A nanobody against a Thermofilaceae thioesterase-like protein

The starting design is a nanobody of 119 residues, modelled against a fluoroacetyl-CoA-specific thioesterase-like domain-containing protein from Thermofilaceae. All structures and effects on binding described here are computed, and none has been tested by experiment.

Target: MSQGETFSRLYTVSREHIAKHVSLEGTGILSTPSMIAFMEEASRIFLDGKLPESQTTVGVHIDVYHVAPALLGSQVEIRGRVLRDTGKRVVLWLEAWCGETLIGYAVHERAVIDKKEYASRIISMIATKMGG

Starting design: QVQLQESGGGLVQAGGSLRLSCAASGITSGNYVMAWYRQTPGKQRERIAIIFPNGYKDYVDSVKGRFTISRDDAKNTMYLQMNSLIPEDTAVYYCNLQLSEAFLGPQFWGRGTQVTVSS

Residues are numbered sequentially along each chain, not by an antibody scheme. The nanobody lies across several target strands and adjoining loops. In CDR2, Phe52 rests against the target's Trp93, Glu95, Leu102 and Tyr105, while Tyr56 and Asp58 engage the target's Arg81. In CDR3, Gln98 and Gln107 hydrogen-bond to the target stretch from Glu100 to Leu102, and Ser100 touches the target's Val67. Framework Arg45 forms a salt bridge with the target's Glu100. Each candidate is compared with the parent, meaning the best design so far.

Does Leu99Phe improve binding, or is it a liability?

Result: It is predicted to be a serious liability. In the parent, CDR3 Leu99 only grazes the target's Val67, yet the phenylalanine candidate cannot be placed reliably on the target. So faint a contact does not explain the loss, though the larger ring might disturb the loop's shape.

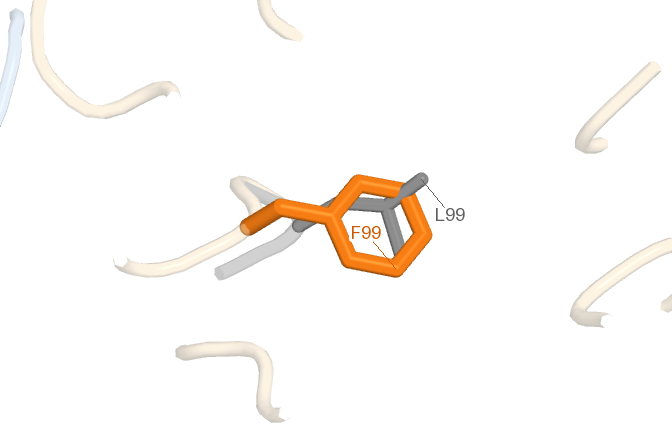
Leu99Phe laid onto the parent's pose, with the old side chain gray and the new one orange; target residues, blue in the close-ups, are too distant to be drawn here. In every panel, a dashed line is a polar contact in that particular model; only those that persist from model to model count as bonds in the text.

Does Tyr56Glu help or harm binding?

Result: It harms predicted binding greatly. Tyr56 in CDR2 hydrogen-bonds to the target's Arg81 and lies against its Trp93, whereas glutamate yields no dependable model of the complex. An acid might pair with arginine, but it probably cannot replace the broad ring beside the tryptophan.

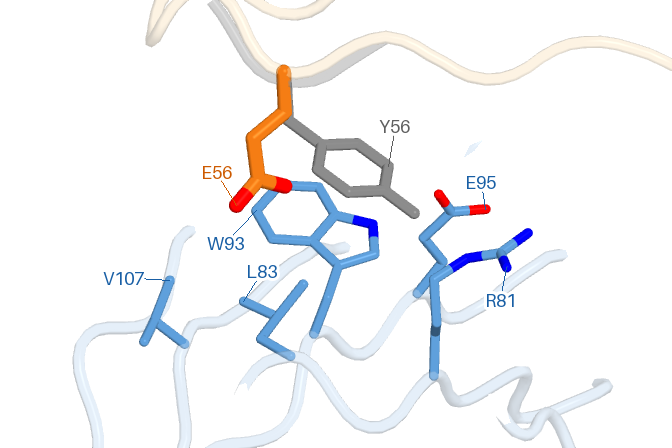
Tyr56Glu laid onto the parent's pose, with target Arg81, Leu83, Trp93, Glu95 and Val107.

Is Tyr56Asn a good idea or a bad one for binding?

Result: A bad one, with a steep predicted drop. The binding arrangement again becomes uncertain. Asparagine can form hydrogen bonds, but it is probably too short and polar to reach the target's Arg81 and cover Trp93 as tyrosine does.

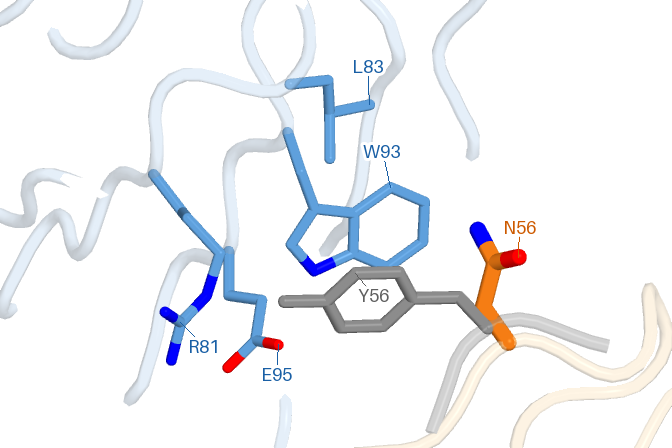
Tyr56Asn laid onto the parent's pose, with target Arg81, Leu83, Trp93 and Glu95.

What is the expected binding outcome of Ser100Thr?

Result: Probably improved binding. This CDR3 position touches the target's Val67 both before and after the mutation. Threonine keeps the hydroxyl and adds a methyl group, which plausibly fits more snugly against the nonpolar valine; its branching may also steady the loop. This candidate becomes the parent.

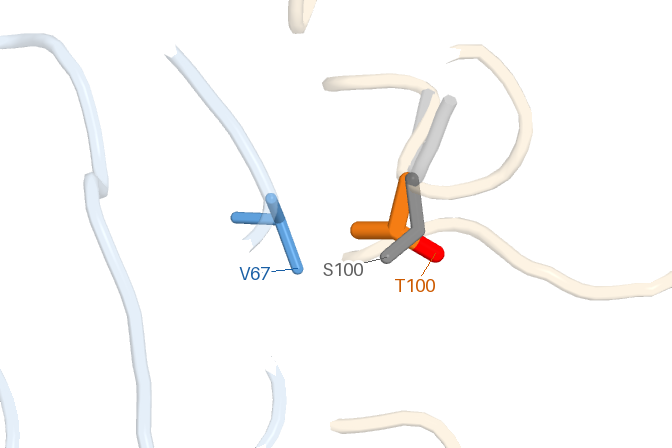
Ser100Thr with target Val67.

Does Glu101Asp improve binding, or is it a liability?

Result: It is predicted to improve binding. Neither glutamate nor aspartate at this CDR3 position keeps a lasting contact with the target, so the contacts do not explain the gain. Shortening the side chain while retaining its charge may affect the loop's conformation. The parent now carries Ser100Thr + Glu101Asp.

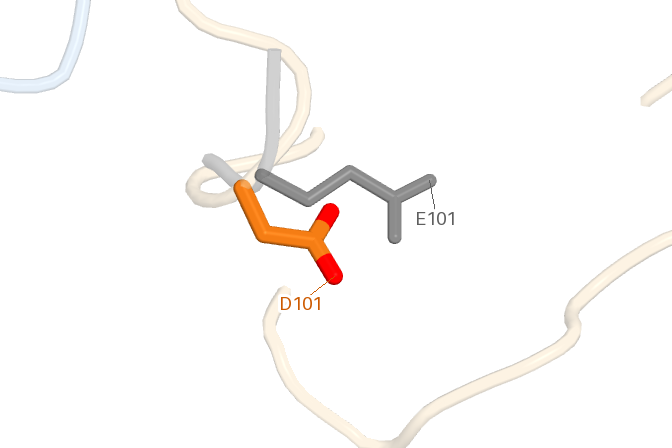
Glu101Asp, with no target residue close enough to be drawn.

Does Phe52Ala help or harm binding?

Result: It does severe harm in the prediction. The CDR2 phenylalanine nestles among the target's Trp93, Glu95, Leu102 and Tyr105, and with alanine no convincing complex emerges. A lone methyl group presumably leaves most of this largely aromatic and nonpolar patch uncovered.

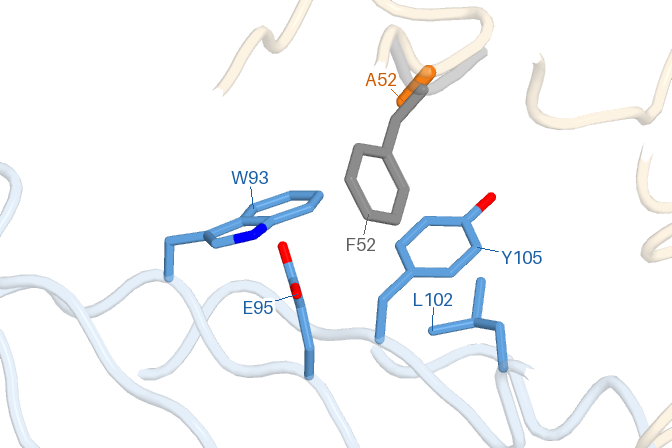
Phe52Ala laid onto the parent's pose, with target Trp93, Glu95, Leu102 and Tyr105.

Is Tyr56Asp a good idea or a bad one for binding?

Result: A bad one; predicted binding falls sharply. In the current parent, Tyr56 hydrogen-bonds to the target's Arg81 and lies against Arg81, Leu83 and Trp93. Aspartate makes a salt bridge with Arg81 and both touches and hydrogen-bonds to Trp93, but loses Leu83. Elsewhere, the binder's Pro53 meets the target's Tyr105, and the binder's Asp58 comes near the like-charged target Glu95. The attractive new polar contacts apparently cannot make up for the ring.

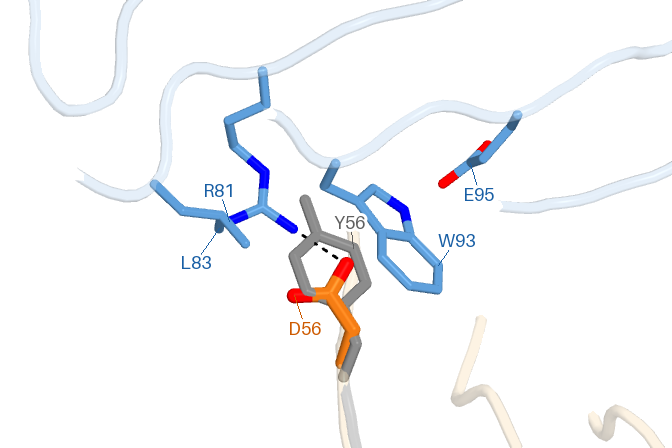
Tyr56Asp with target Arg81, Leu83, Trp93 and Glu95.

What is the expected binding outcome of Gln98Asn?

Result: Probably much weaker binding. Gln98 in CDR3 leans on the target's Leu102 and hydrogen-bonds to its backbone. Asparagine holds no stable contact, and the bond from the binder's Gln107 to the target's Thr101 disappears too. The amide is the same but the side chain is one carbon shorter, which suggests that reach matters here.

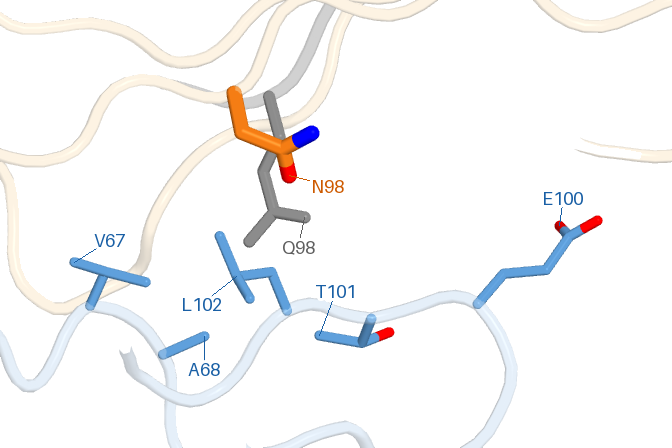
Gln98Asn with target Val67, Ala68, Glu100, Thr101 and Leu102.

Does Tyr56Leu improve binding, or is it a liability?

Result: It is a major liability in the model. Leucine keeps contact with the target's Leu83 and Trp93 but cannot hydrogen-bond to Arg81. That arginine also loses its salt bridge with the binder's Asp58, is no longer near the binder's Lys64, and bonds instead to the backbone of the binder's Lys57. A new contact between binder Leu104 and target Pro69 does not rescue the candidate. Nonpolar bulk alone seems insufficient at position 56.

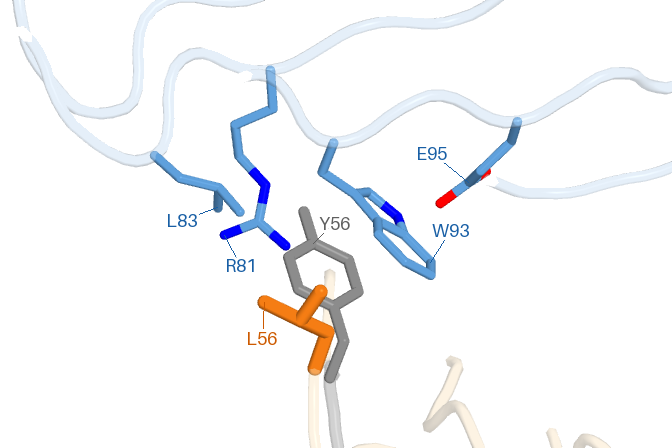
Tyr56Leu with target Arg81, Leu83, Trp93 and Glu95.

Does Asp58Lys help or harm binding?

Result: It harms predicted binding badly. Reversing this CDR2 charge trades the salt bridge with the target's Arg81 for one with its Glu95, and puts the lysine near the positive target Arg79. The binder's Tyr56 loses its hydrogen bond to Arg81, Arg47 replaces Arg45 as the binder's partner for target Glu100, and binder Pro53 meets target Tyr105. The likely lesson is that a new salt bridge can be a poor trade when it unsettles the neighbouring interactions.

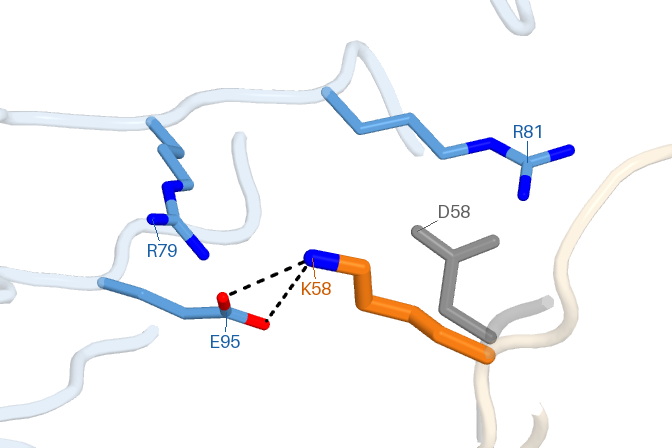
Asp58Lys with target Arg79, Arg81 and Glu95.

Is Phe52Pro a good idea or a bad one for binding?

Result: A bad one, by a wide predicted margin. The ring that meets the target's Trp93, Glu95, Leu102 and Tyr105 is gone, and the model finds no trustworthy placement. Proline is probably too compact to cover this patch, and it also restricts the CDR2 backbone.

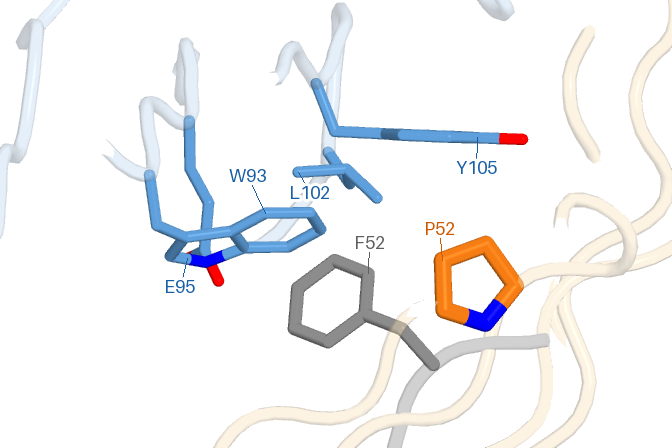
Phe52Pro with target Trp93, Glu95, Leu102 and Tyr105.

What is the expected binding outcome of Tyr56Lys?

Result: Probably greatly diminished binding. Lysine still touches the target's Trp93, but it loses Leu83 and replaces the hydrogen bond to Arg81 with a nearby like charge. The binder's Asp58 also approaches the target's Glu95. Lost ring surface and repulsion plausibly outweigh the new contacts of binder Leu104 with target Pro69 and binder Trp109 with target Glu100.

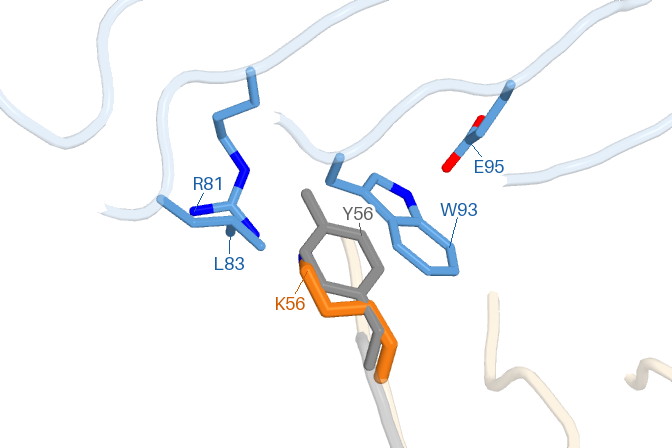
Tyr56Lys with target Arg81, Leu83, Trp93 and Glu95.

Does Thr100Gly improve binding, or is it a liability?

Result: It is expected to be a large liability. Threonine sits against the target's Val67, which glycine merely brushes. The binder's Gln107 loses its hydrogen bond to the target's Thr101, although binder Asn31 gains one to target Tyr105. Threonine outranks serine, and glycine falls far behind threonine, consistent with a small side chain that both meets the valine and restrains CDR3.

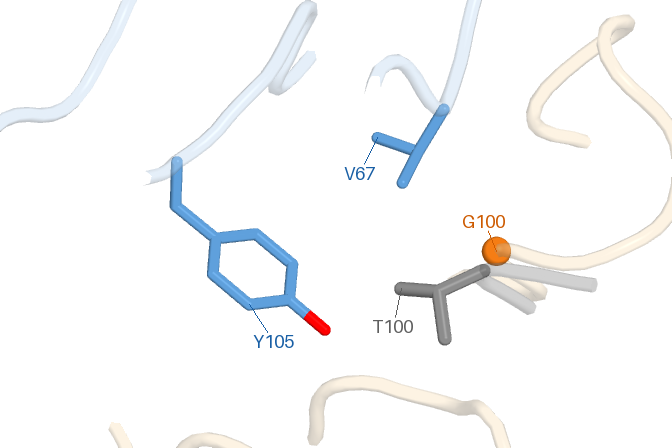
Thr100Gly with target Val67 and Tyr105.

Does Tyr56Arg help or harm binding?

Result: It harms predicted binding, though less than the other replacements at this position. Arginine retains contact with the target's Leu83 and Trp93, perhaps because its flat end partly imitates a ring. However, it gives up the hydrogen bond to the target's Arg81 and sets a positive charge beside it. Binder Asp58 nears target Glu95, while binder Phe103 and Trp109 gain contacts with target Ile29 and Glu100, respectively, without restoring the parent's standing.

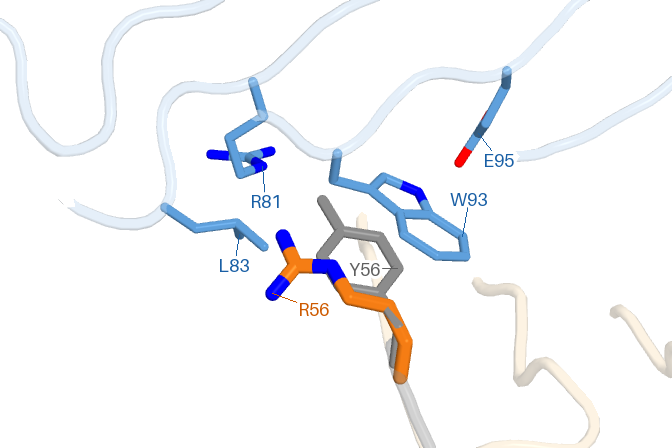
Tyr56Arg with target Arg81, Leu83, Trp93 and Glu95.

Is Gln98Ile a good idea or a bad one for binding?

Result: A bad one; modelled binding drops a long way, and no reliable arrangement is found. Isoleucine might seem suited to the target's Leu102, but its side chain cannot make glutamine's hydrogen bond to that residue's backbone. Taken with the asparagine candidate, this suggests a need for both length and a polar tip.

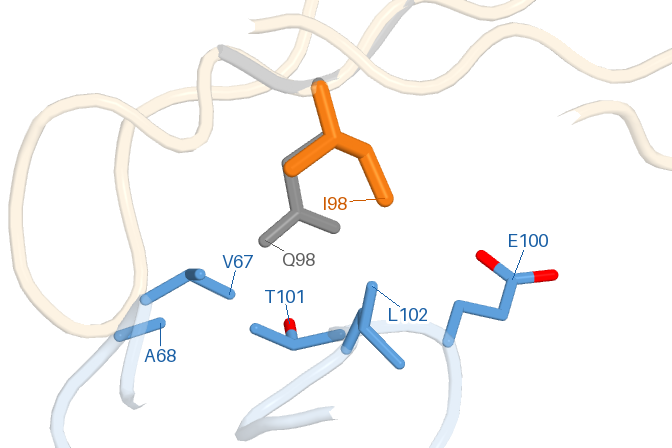
Gln98Ile laid onto the parent's pose, with target Val67, Ala68, Glu100, Thr101 and Leu102.

What is the expected binding outcome of Phe52Ile?

Result: Probably far weaker binding. Where phenylalanine sits among the target's Trp93, Glu95, Leu102 and Tyr105, isoleucine leaves the docking unresolved. It is hydrophobic but branched rather than flat, so the patch appears to select for shape as well as nonpolar character.

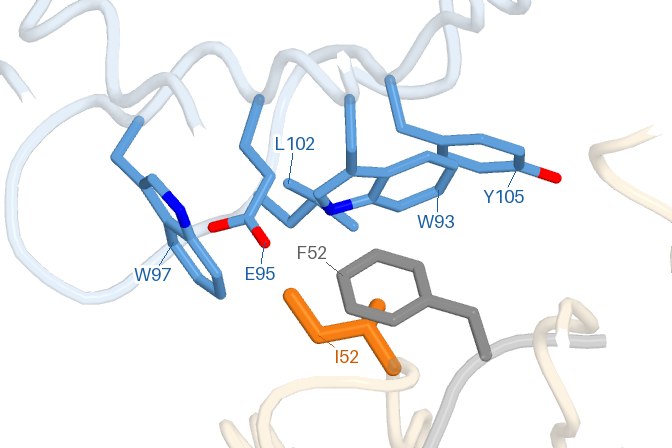
Phe52Ile with target Trp93, Glu95, Trp97, Leu102 and Tyr105.

Does Phe52Trp improve binding, or is it a liability?

Result: It is a substantial predicted liability. Tryptophan keeps phenylalanine's partners and also reaches the target's Trp97. Binder Leu104 meets target Pro69, while binder Asp58 comes close to the like-charged target Glu95. The contacts alone do not clearly account for so large a loss, but the bigger ring may shift CDR2 out of its preferred fit.

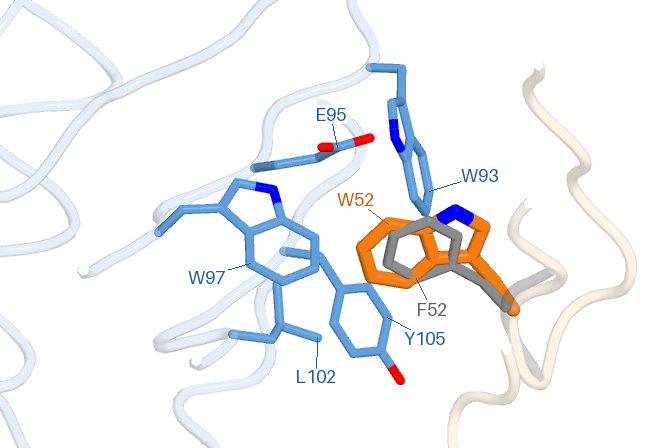
Phe52Trp with target Trp93, Glu95, Trp97, Leu102 and Tyr105.

The best design overall carries Ser100Thr + Glu101Asp. It is predicted to bind far better than the starting design, and its interface is modelled with confidence. Compared with the start, it also shows framework Tyr37 against the target's Glu100 and a backbone-to-backbone hydrogen bond between binder Gly105 and target Val67.

Final design: QVQLQESGGGLVQAGGSLRLSCAASGITSGNYVMAWYRQTPGKQRERIAIIFPNGYKDYVDSVKGRFTISRDDAKNTMYLQMNSLIPEDTAVYYCNLQLTDAFLGPQFWGRGTQVTVSS

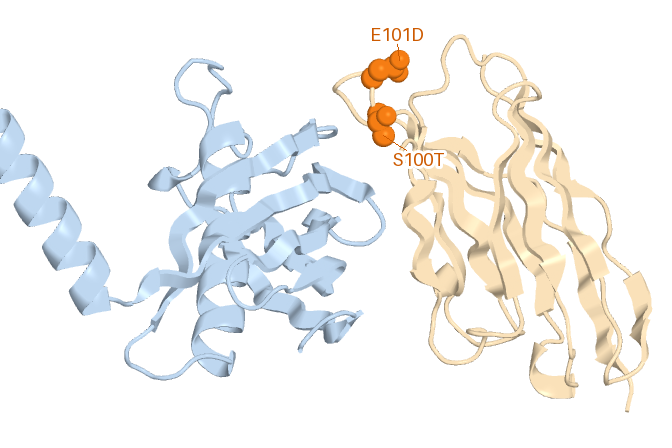
The whole final complex, with the target pale blue, the binder pale orange and the side chains that differ from the start as orange spheres.

The predictions favor a binder that covers the target's strands with well-fitted aromatic rings and secures them with neighbouring polar contacts. Position 52 calls for phenylalanine against the target's Trp93, Glu95, Leu102 and Tyr105. Position 56 calls for tyrosine, which combines a ring over the target's Leu83 and Trp93 with a hydrogen bond to Arg81, and an aspartate at 58 complements that same arginine. In CDR3, the models prefer glutamine at 98 to reach the backbone of target Leu102, threonine at 100 against target Val67, and aspartate over glutamate at 101, despite its lack of a lasting target contact.

They disfavor smaller or larger substitutes for Phe52, purely polar or purely nonpolar substitutes for Tyr56, and positive charge at 56 or 58. They also argue against shortening Gln98 or removing its amide, putting phenylalanine at 99, and reducing position 100 to glycine. On this surface, an added contact or salt bridge is not expected to pay if it disturbs the existing fit.